Student: One arginine on a helix of this target catches my eye: long, positively charged, and part of a patch rich in basic residues. These are the two chains, each numbered sequentially.
Target, a VOC domain-containing protein from bacteria: MIKEIVYELDPNHIGIIIPCEIKNKIEKDSGNFFVEDKIQGVSVCFVWDESMNIFKEYITQEGRAKNYKLGYNHICFDIDTHHEMRKLHKKILKSRLGVRLTLPEPSPTKQCNIVTFYKILGLGIVEFNILD
Starting binder, a nanobody: QVQLVESGGGLAKPGGSLRLSCVATGTIVSNNTVGWYRQAPGKDRELVAEIAPLGGIDYADSVKGRFTISRDDAKNAVYLQMSDLKSEDTAVYYCNIKVIIDGEEDDYTADYWGQGTRVTVSS

Backbone model:
């Protein structure tokens, strides 16, 4: 069931909510810098994790994320086209395993293009990054 | 089939407090953007506060620091705690939920509204 929803999709990143006070430590340890999202009032940093073979998206607990729970927030998968996303959407609804939480919208980050969020039974919050 | 029932409005003095409640049926509050709008006489309806499904909260500048929105997933309800009330807060307050509708080609958002609850702040 979970396998059928994300079968053969490439993972993009996992989103992780962090306290603002550890921003500098993450920058020092990773060599990457946080980029401010003034619209949402957060700062974001993507760091490659070799042990997990995935990007970690660190998100500061501030602005619109002020009330988010610290720690792991979501997993994101790449999907090639809007057409493929639409097919997957219908599959998710037909299986009654999930619900769409947001309409597709431009990502504020360069890591992603057009993103949409779902709540999926057994996976929690799942983001799909539509590449076309 | 989606229904929203507001309560908690009434008369308050400047500096006072009120708590508005909105109970939803026919949809799940935590899966949707839910919030409060208000409309004063002769003015357009304006956003007061809303909570997105992922937990993000937005407030109108005029109410930041004075109003707090919250939701109770078990009761399928949304609340607006109003503090330090001012005469300019006098309005009819409407509960709103934005439900994503699966369309043929594209999904879209449909707004559902309660009938409103009146808040009057008189000096």
């Amino acid at each position: 069931m979970i396998k059928e929803i994300v079968y053969e999709l490439d993972p993009n990143h996992i989103g992780i909510i962090i306290p603002c006070e550890i921003k500098n430590k993450i920058e020092k340890d990773s060599g990457n810098f946080f980029v401010e999202d003034k619209i949402q009032g957060v700062s974001v940093c993507f760091v490659w994790d070799e042990s997990m073979n995935i990007f970690k998206e660190y998100i500061t607990q501030e602005g619109r994320a002020k009330n988010y729970k610290l720690g792991y927030n979501h997993i994101c998968f790449d999907i090639d086209t809007h057409h493929e996303m639409r097919k997957l959407h219908k599959k998710i609804l037909k299986s009654r395993l999930g619900v769409r939480l947001t309409l597709p919208e431009p990502s504020p980050t360069k890591q992603c293009n057009i993103v949409t969020f779902y709540k999926i039974l057994g996976l929690g919050i799942v983001e799909f990054n539509i590449l076309d | 089939q989606v229904q929203l029932v507001e309560s908690g409005g009434g008369l308050a003095k400047p500096g006072g407090s009120l708590r508005l409640s909105c109970v939803a049926t026919g949809t799940i509050v935590s899966n949707n953007t839910v919030g409060w709008y208000r409309q004063a006489p002769g003015k357009d309806r304006e956003l007061v506060a809303e909570i997105a499904p992922l937990g993000g909260i937005d407030y109108a500048d005029s109410v930041k620091g004075r109003f707090t929105i919250s939701r109770d997933d078990a009761k399928n309800a949304v609340y607006l705690q109003m503090s330090d009330l001012k005469s300019e807060d006098t309005a009819v307050y409407y509960c709103n939920i934005k439900v994503i509708i699966d369309g043929e080609e594209d999904d879209y958002t449909a707004d559902y509204w309660g009938q409103g609850t009146r808040v009057t702040v008189s000096s």
The arginine is Arg86. What does the binder set against it?

Tutor: Two acids from CDR3, Asp102 and Asp107. Both form salt bridges with the target's Arg86 and hydrogen bonds to its His89; Asp107 also pairs with the target's Arg100. In CDR2, the binder's Asp58 pairs with the target's Arg64, while Leu54 rests on Phe117 and Ile125. Structures and outcomes alike are computed: we are discussing predicted shifts in binding, and nobody has measured them.

Student: Near the end of CDR3, should I prioritize T109I/A110G when choosing which binders to make?

Tutor: No, deprioritize it; predicted binding falls by a large margin, and the parent sequence stays. Thr109 only grazes the target's Leu103, and Ala110 has no steady contact. The mutant's placement is too uncertain to read new contacts, and the old ones are too slight to explain the drop.

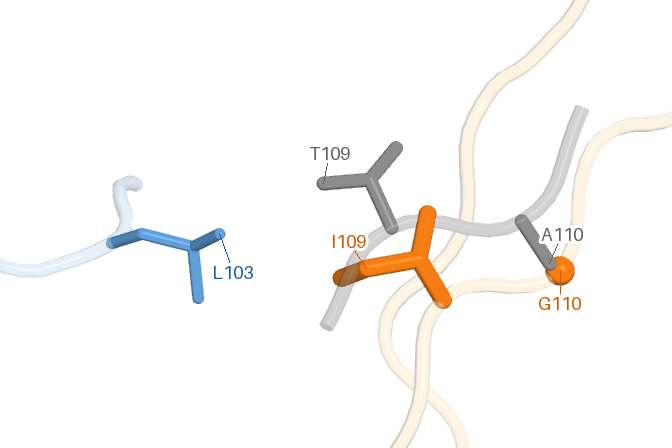
Binder mutations T109I and A110G near the target's Leu103, laid onto the parent pose, with old side chains gray, new ones orange and target residues blue. Here and below, any dashes link polar atoms that lie close in one sampled model; the text goes by what most predictions agree on, which may be fewer bonds.

Student: Should I expect S30Y/E104R/D107Y to leave binding intact, or change it?

Tutor: Change it, for the worse, by prediction; the parent sequence is kept. Ser30 lightly touches the target's Lys119, Glu104 lies near Arg86 and Lys90, and Asp107 holds its two salt bridges. No reliable new pose emerges. A likely reason is charge: tyrosine cannot replace an acid's salt bridges, and Arg104 brings a positive charge to a basic patch.

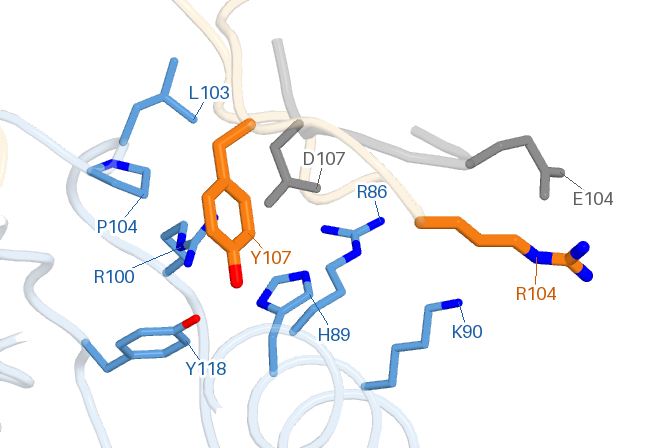
D107Y and E104R, laid onto the parent pose, with the target's Arg86, His89, Lys90, Arg100, Leu103, Pro104 and Tyr118.

Student: State how the N31S/E104S substitution alters the interaction between the binder and the target.

Tutor: The interaction is predicted to be much diminished, so the parent sequence stands. In CDR1, Asn31 hydrogen-bonds to the target's Lys119; in CDR3, Glu104 skims Arg86 and Lys90. The mutant's pose is unresolved, but serine is shorter than asparagine and carries no charge to replace glutamate's, which may cost contact at both places.

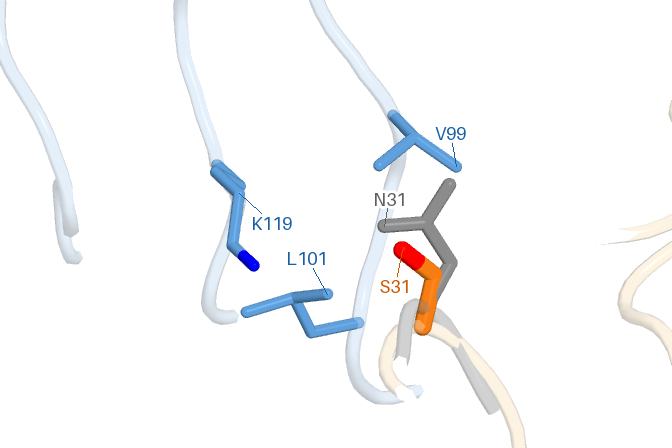
N31S near the target's Val99, Leu101 and Lys119.

Student: Would you expect D58Y/I100Y/E105D to destabilise the binder–target complex?

Tutor: Yes, the complex is likely destabilised, and strongly; the parent sequence remains. Asp58 gives up its acid opposite the target's Arg64. Ile100 had been nestled among the target's Arg100, Leu101, Thr102 and Leu103, while Glu105 only skimmed Arg86. With no dependable pose, the inference is that tyrosine suits neither the charged spot nor the greasy one.

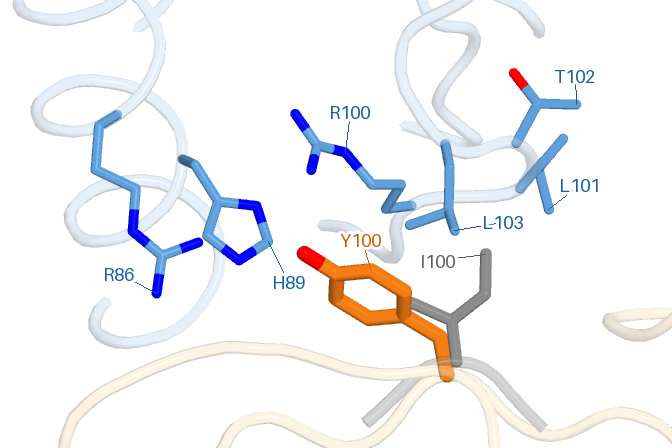
I100Y, laid onto the parent pose, with the target's Arg86, His89, Arg100, Leu101, Thr102 and Leu103.

Student: What does D58N/D102E/D106E do to the strength of the complex?

Tutor: It strengthens it greatly, by prediction, and this mutant becomes the parent sequence. The contacts do not explain why. Asn58 merely grazes the target's Arg64, without the salt bridge. Glu102 keeps a hydrogen bond to His89 and leans on it, but loses its salt bridge to Arg86 and its contact with Leu93. Glu106 has no steady contact, where Asp106 skimmed His82 and Arg86. Nearby, Asp107 gains contact with Arg100 but loses its hydrogen bond to His89, and Gly103 loses a backbone hydrogen bond to Arg86.

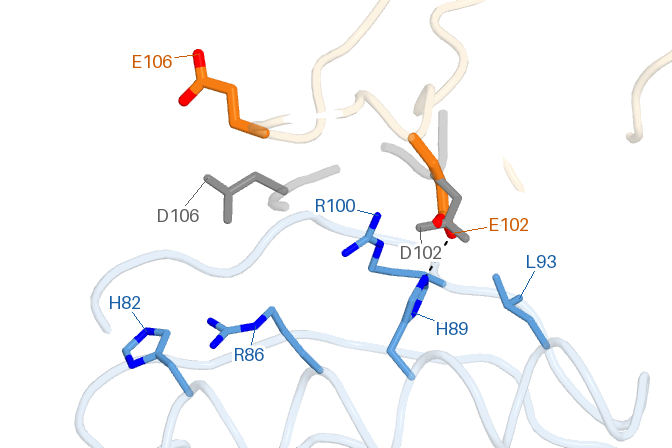
D102E and D106E near the target's His82, Arg86, His89, Leu93 and Arg100.

Student: Tag the S30L/G55A/G56A mutant as better, worse or tie.

Tutor: Worse, by prediction; the parent sequence holds. Yet the CDR2 contacts grow: Ala55 settles against the target's Tyr68, Ala56 against Arg64 and Tyr68, Leu54 gains a backbone hydrogen bond to Tyr68, and Ile57 meets Asn67. Leu30 loses only Ser30's light touch on Lys119. These contacts leave the decline unexplained.

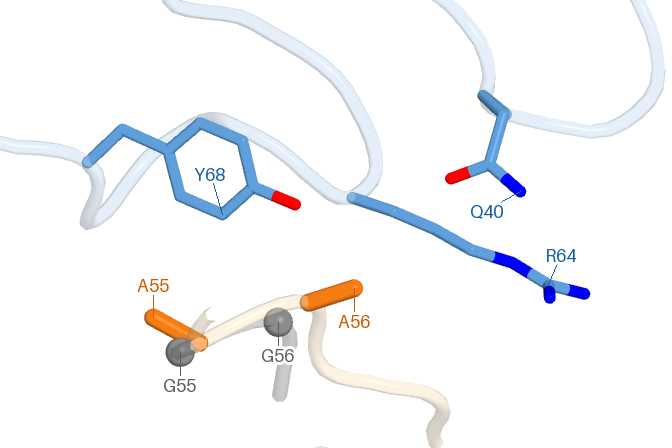
G56A and G55A near the target's Gln40, Arg64 and Tyr68.

Student: Staying in CDR2, should I prioritize E50A/L54I/G56R?

Tutor: No, deprioritize it; binding is predicted to fall sharply, and the parent sequence stays. Ile54 still covers the target's Phe117 and Ile125, and Arg56 gains a hydrogen bond to Gln40, contact with Arg64 and a backbone hydrogen bond to Tyr68. Asn58 also hydrogen-bonds to Arg64. Charge may outweigh these gains: Ala50 removes an acid near Arg64, while Arg56 adds a positive charge beside it.

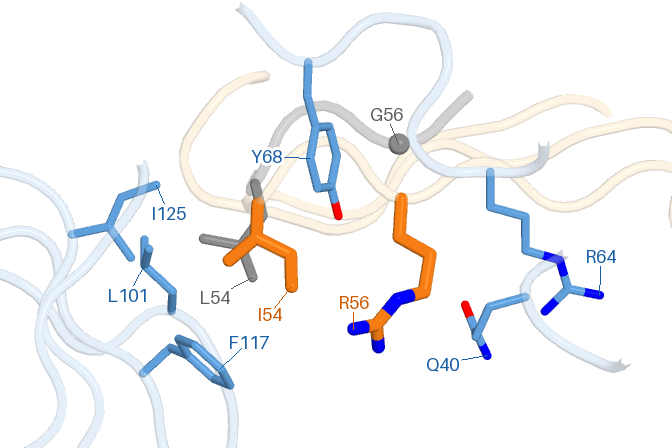
L54I and G56R near the target's Gln40, Arg64, Tyr68, Leu101, Phe117 and Ile125.

Student: Does P53V/L54F/G55E leave binding intact, or change it?

Tutor: Change it, for the worse, the predictions say; the parent sequence is unchanged. Val53 still sits against the target's Leu101, as Pro53 did, and Glu55 only grazes Tyr68, as Gly55 did. Phe54 reaches Tyr68, Leu101, Thr102 and Phe117 but leaves Ile125. Perhaps the bulkier ring fits less comfortably than leucine.

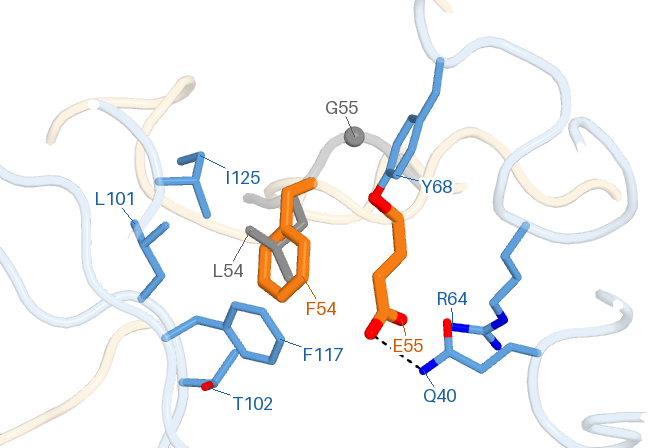
L54F and G55E near the target's Gln40, Arg64, Tyr68, Leu101, Thr102, Phe117 and Ile125.

Student: State how L54T/I100G/E102S alters the interaction.

Tutor: It is predicted to be greatly diminished, and the parent sequence stays. Leu54 covers the target's Phe117 and Ile125, Ile100 now lies against Thr102 and Leu103, and Glu102 engages His89. The mutant has no trustworthy pose. Plausibly, the replacements offer too little nonpolar surface and no acid.

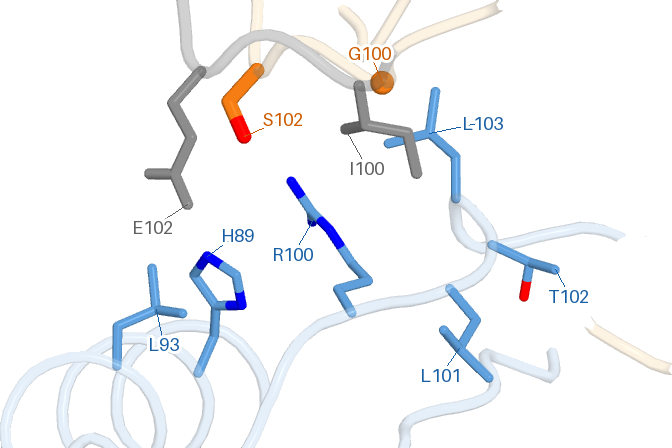
E102S and I100G, laid onto the parent pose, with the target's His89, Leu93, Arg100, Leu101, Thr102 and Leu103.

Student: Would G56A/I57Y/I100T destabilise the complex?

Tutor: Yes, a strong destabilisation is likely; the parent sequence is retained. Gly56 and Ile57 only skim the target, near Arg64, Tyr68 and Asn67, whereas Ile100 has firm contact with Thr102 and Leu103. The new pose is unclear, but threonine is smaller and more polar than isoleucine, which may weaken that nonpolar contact.

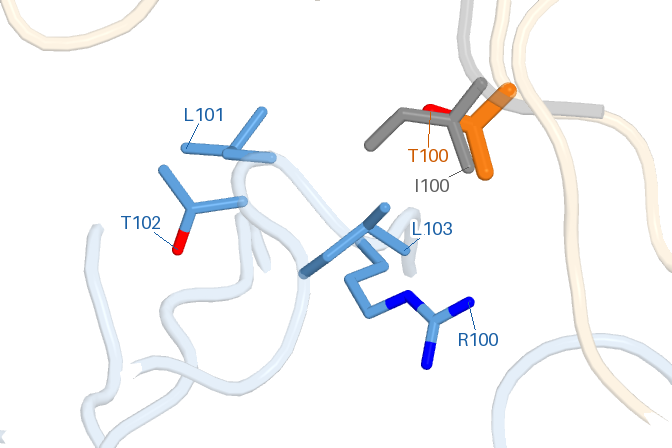
I100T near the target's Arg100, Leu101, Thr102 and Leu103.

Student: What does G56L/E102G/Y108M do to the strength of the complex?

Tutor: It weakens it considerably, by prediction, so the parent sequence stays. Leu56 gains contact with the target's Arg64, but Gly102 loses everything Glu102 had at His89. Met108 drops Tyr108's faint touch on Leu103, and Asp107 shifts from Arg100 to Leu103. Losing the acid at 102 is a reasonable suspect, though the three mutations are not separated.

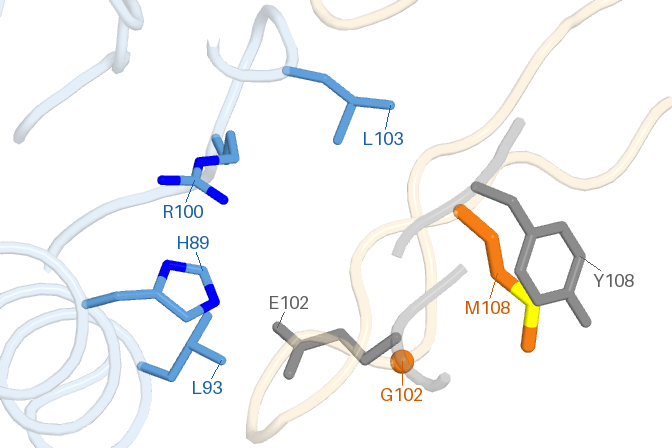
E102G and Y108M near the target's His89, Leu93, Arg100 and Leu103.

Student: Tag T33N/L54F: better, worse or tie?

Tutor: Worse, by prediction; the parent sequence survives. Position 33 has no steady contact before or after. Phe54 keeps the target's Phe117 and Ile125 and adds Tyr68, Leu101 and Thr102. More contact does not bring a better prediction here; again, the ring's size may be awkward.

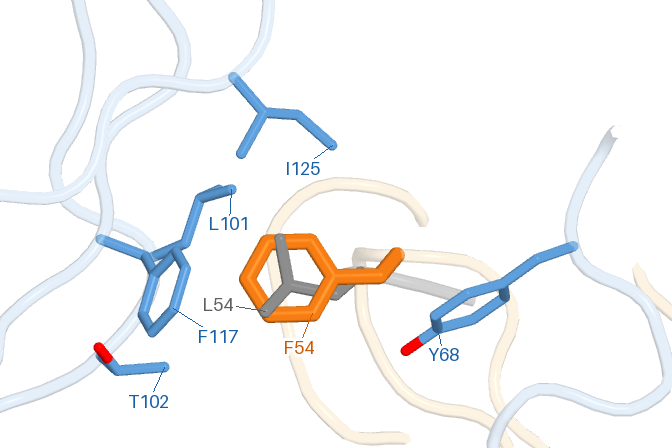
L54F near the target's Tyr68, Leu101, Thr102, Phe117 and Ile125.

Student: Should I prioritize A52L/N58D, which puts the acid back at 58?

Tutor: Yes, prioritize it; binding is predicted to rise, and this mutant becomes the parent sequence. Leu52 lies along the target's Arg64, which Ala52 only grazed, and Asp58 restores the salt bridge to that arginine. Opposite charges plausibly help. In CDR3, Ile100 gains Leu101, Gly103 regains its backbone hydrogen bond to Arg86, and Asp107 regains His89 but loses its packing against Arg100. Glu102 loses its firm contacts with His89.

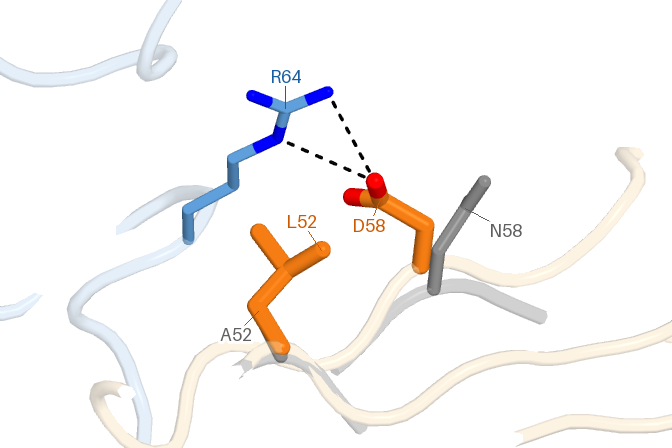
N58D and A52L near the target's Arg64.

Student: Should I expect S30W/P53R/G56F to leave binding intact?

Tutor: No, expect a change, and much for the worse; the parent sequence stays. Ser30 and Gly56 make only light contacts, while Pro53 sits against the target's Leu101. No firm pose supports the mutant. One likely problem is Arg53, a long, charged side chain replacing a compact nonpolar one near a basic surface.

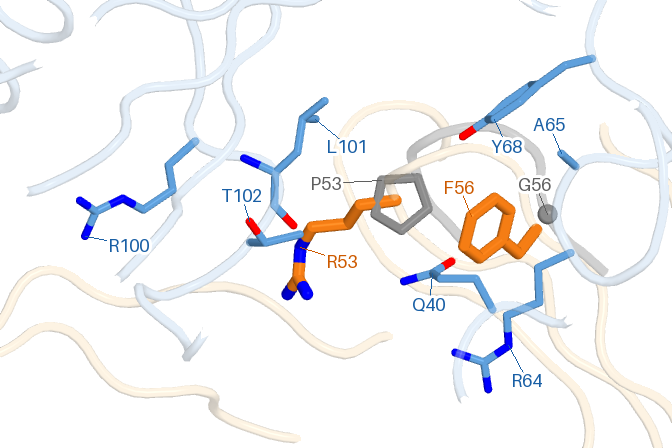
G56F and P53R near the target's Gln40, Arg64, Ala65, Tyr68, Arg100, Leu101 and Thr102.

Student: State how P53A/E102D/T109I alters the interaction.

Tutor: It is predicted to be enhanced, and this mutant becomes the parent sequence. Asp102 makes salt bridges with the target's Arg86 and Lys90, hydrogen-bonds to His89 and touches Leu93; Glu102 only skimmed these residues. The shorter acid may suit this setting better. Ala53 keeps Leu101, and Ile109 keeps Leu103. Leu54 gains Leu101 and Thr102, and Gly103 adds a backbone hydrogen bond to Lys90.

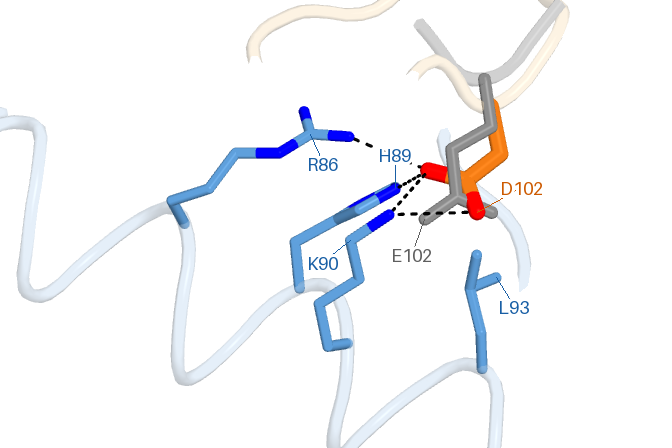
E102D near the target's Arg86, His89, Lys90 and Leu93.

Student: Would A53F/G56I/G103D destabilise the complex?

Tutor: Yes, very likely, and by a wide margin; the parent sequence is kept. Ala53 sits against the target's Leu101, Gly56 skims Arg64 and Tyr68, and Gly103 makes backbone hydrogen bonds to Arg86 and Lys90. The mutant's pose is unsettled. All three replacements are bulkier, so crowding is a fair guess.

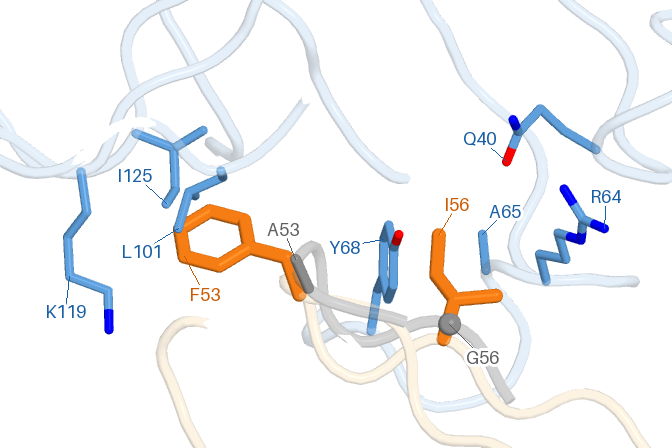
A53F and G56I, laid onto the parent pose, with the target's Gln40, Arg64, Ala65, Tyr68, Leu101, Lys119 and Ile125.

Student: And what does N31L/D102E/E106T do to the strength of the complex?

Tutor: It weakens it severely, by prediction, leaving the parent sequence in place. Leu31 loses contact with the target's Val99 and the hydrogen bond to Lys119. Glu102 loses all of Asp102's contacts, and Thr106 loses Glu106's light touch on Arg86. Contacts made by Leu52, Leu54 and Gly103 disappear too. Leucine cannot replace asparagine's polar side chain, but so broad a loss cannot be pinned on one mutation.

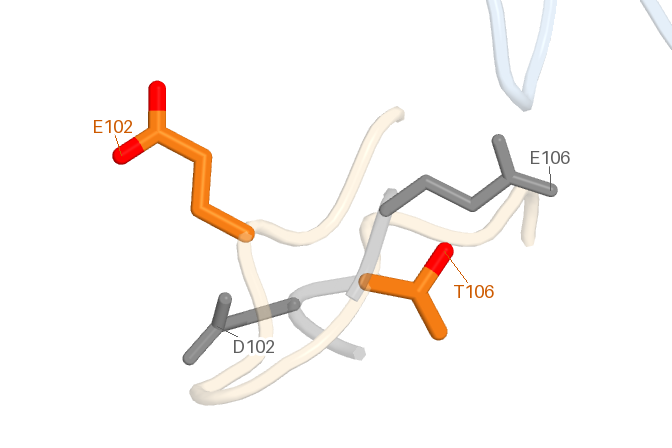
D102E and E106T, with the old binder laid onto the new pose and no target residue close enough to be drawn.

Student: Which sequence is best overall?

Tutor: The P53A/E102D/T109I mutant, predicted to bind far better than the starting nanobody. Relative to that start, it carries A52L, P53A, D106E and T109I.
Best design: QVQLVESGGGLAKPGGSLRLSCVATGTIVSNNTVGWYRQAPGKDRELVAEILALGGIDYADSVKGRFTISRDDAKNAVYLQMSDLKSEDTAVYYCNIKVIIDGEEEDYIADYWGQGTRVTVSS

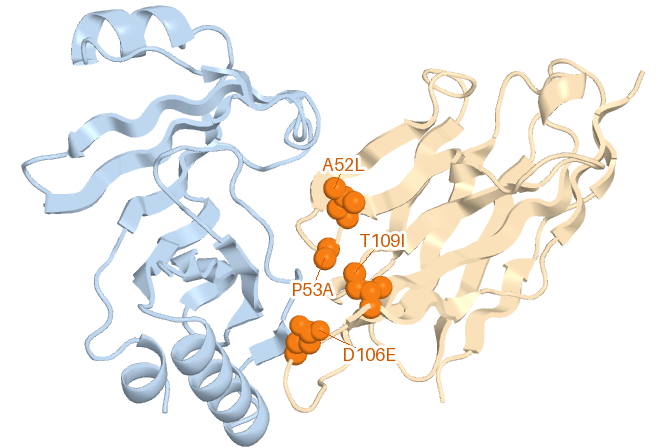
The whole final complex, with the target pale blue, the binder pale orange and side chains that differ from the start shown as orange spheres.

Student: What does this target want from a binder?

Tutor: The predictions favor acids facing its basic patch: Asp102 for Arg86 and Lys90, Asp107 for Arg86 and Arg100, and Asp58 for Arg64. Two doubts remain: Asn58 and Glu102 both arrived in a strongly improved mutant, so neither is always harmful.

They also favor nonpolar side chains of moderate size: Leu54 over Phe117, Leu101 and Thr102, and Ile100 along the stretch from Arg100 to Leu103. Leu52 against Arg64 and Ile109 against Leu103 fit too, although T109I also appeared in a poor mutant. Keep position 53 small and uncharged, Asn31 polar near Lys119, and Gly103 free for its backbone hydrogen bonds.

Avoid adding positive charge near the arginines, trading Ile100 for tyrosine, threonine or glycine, or enlarging Gly56; every mutant with those changes fared worse. Most mutations came in groups, so these are leanings rather than isolated effects. Nor is a longer contact list enough: L54F gained neighbors in both its mutants, and both were predicted to bind less well.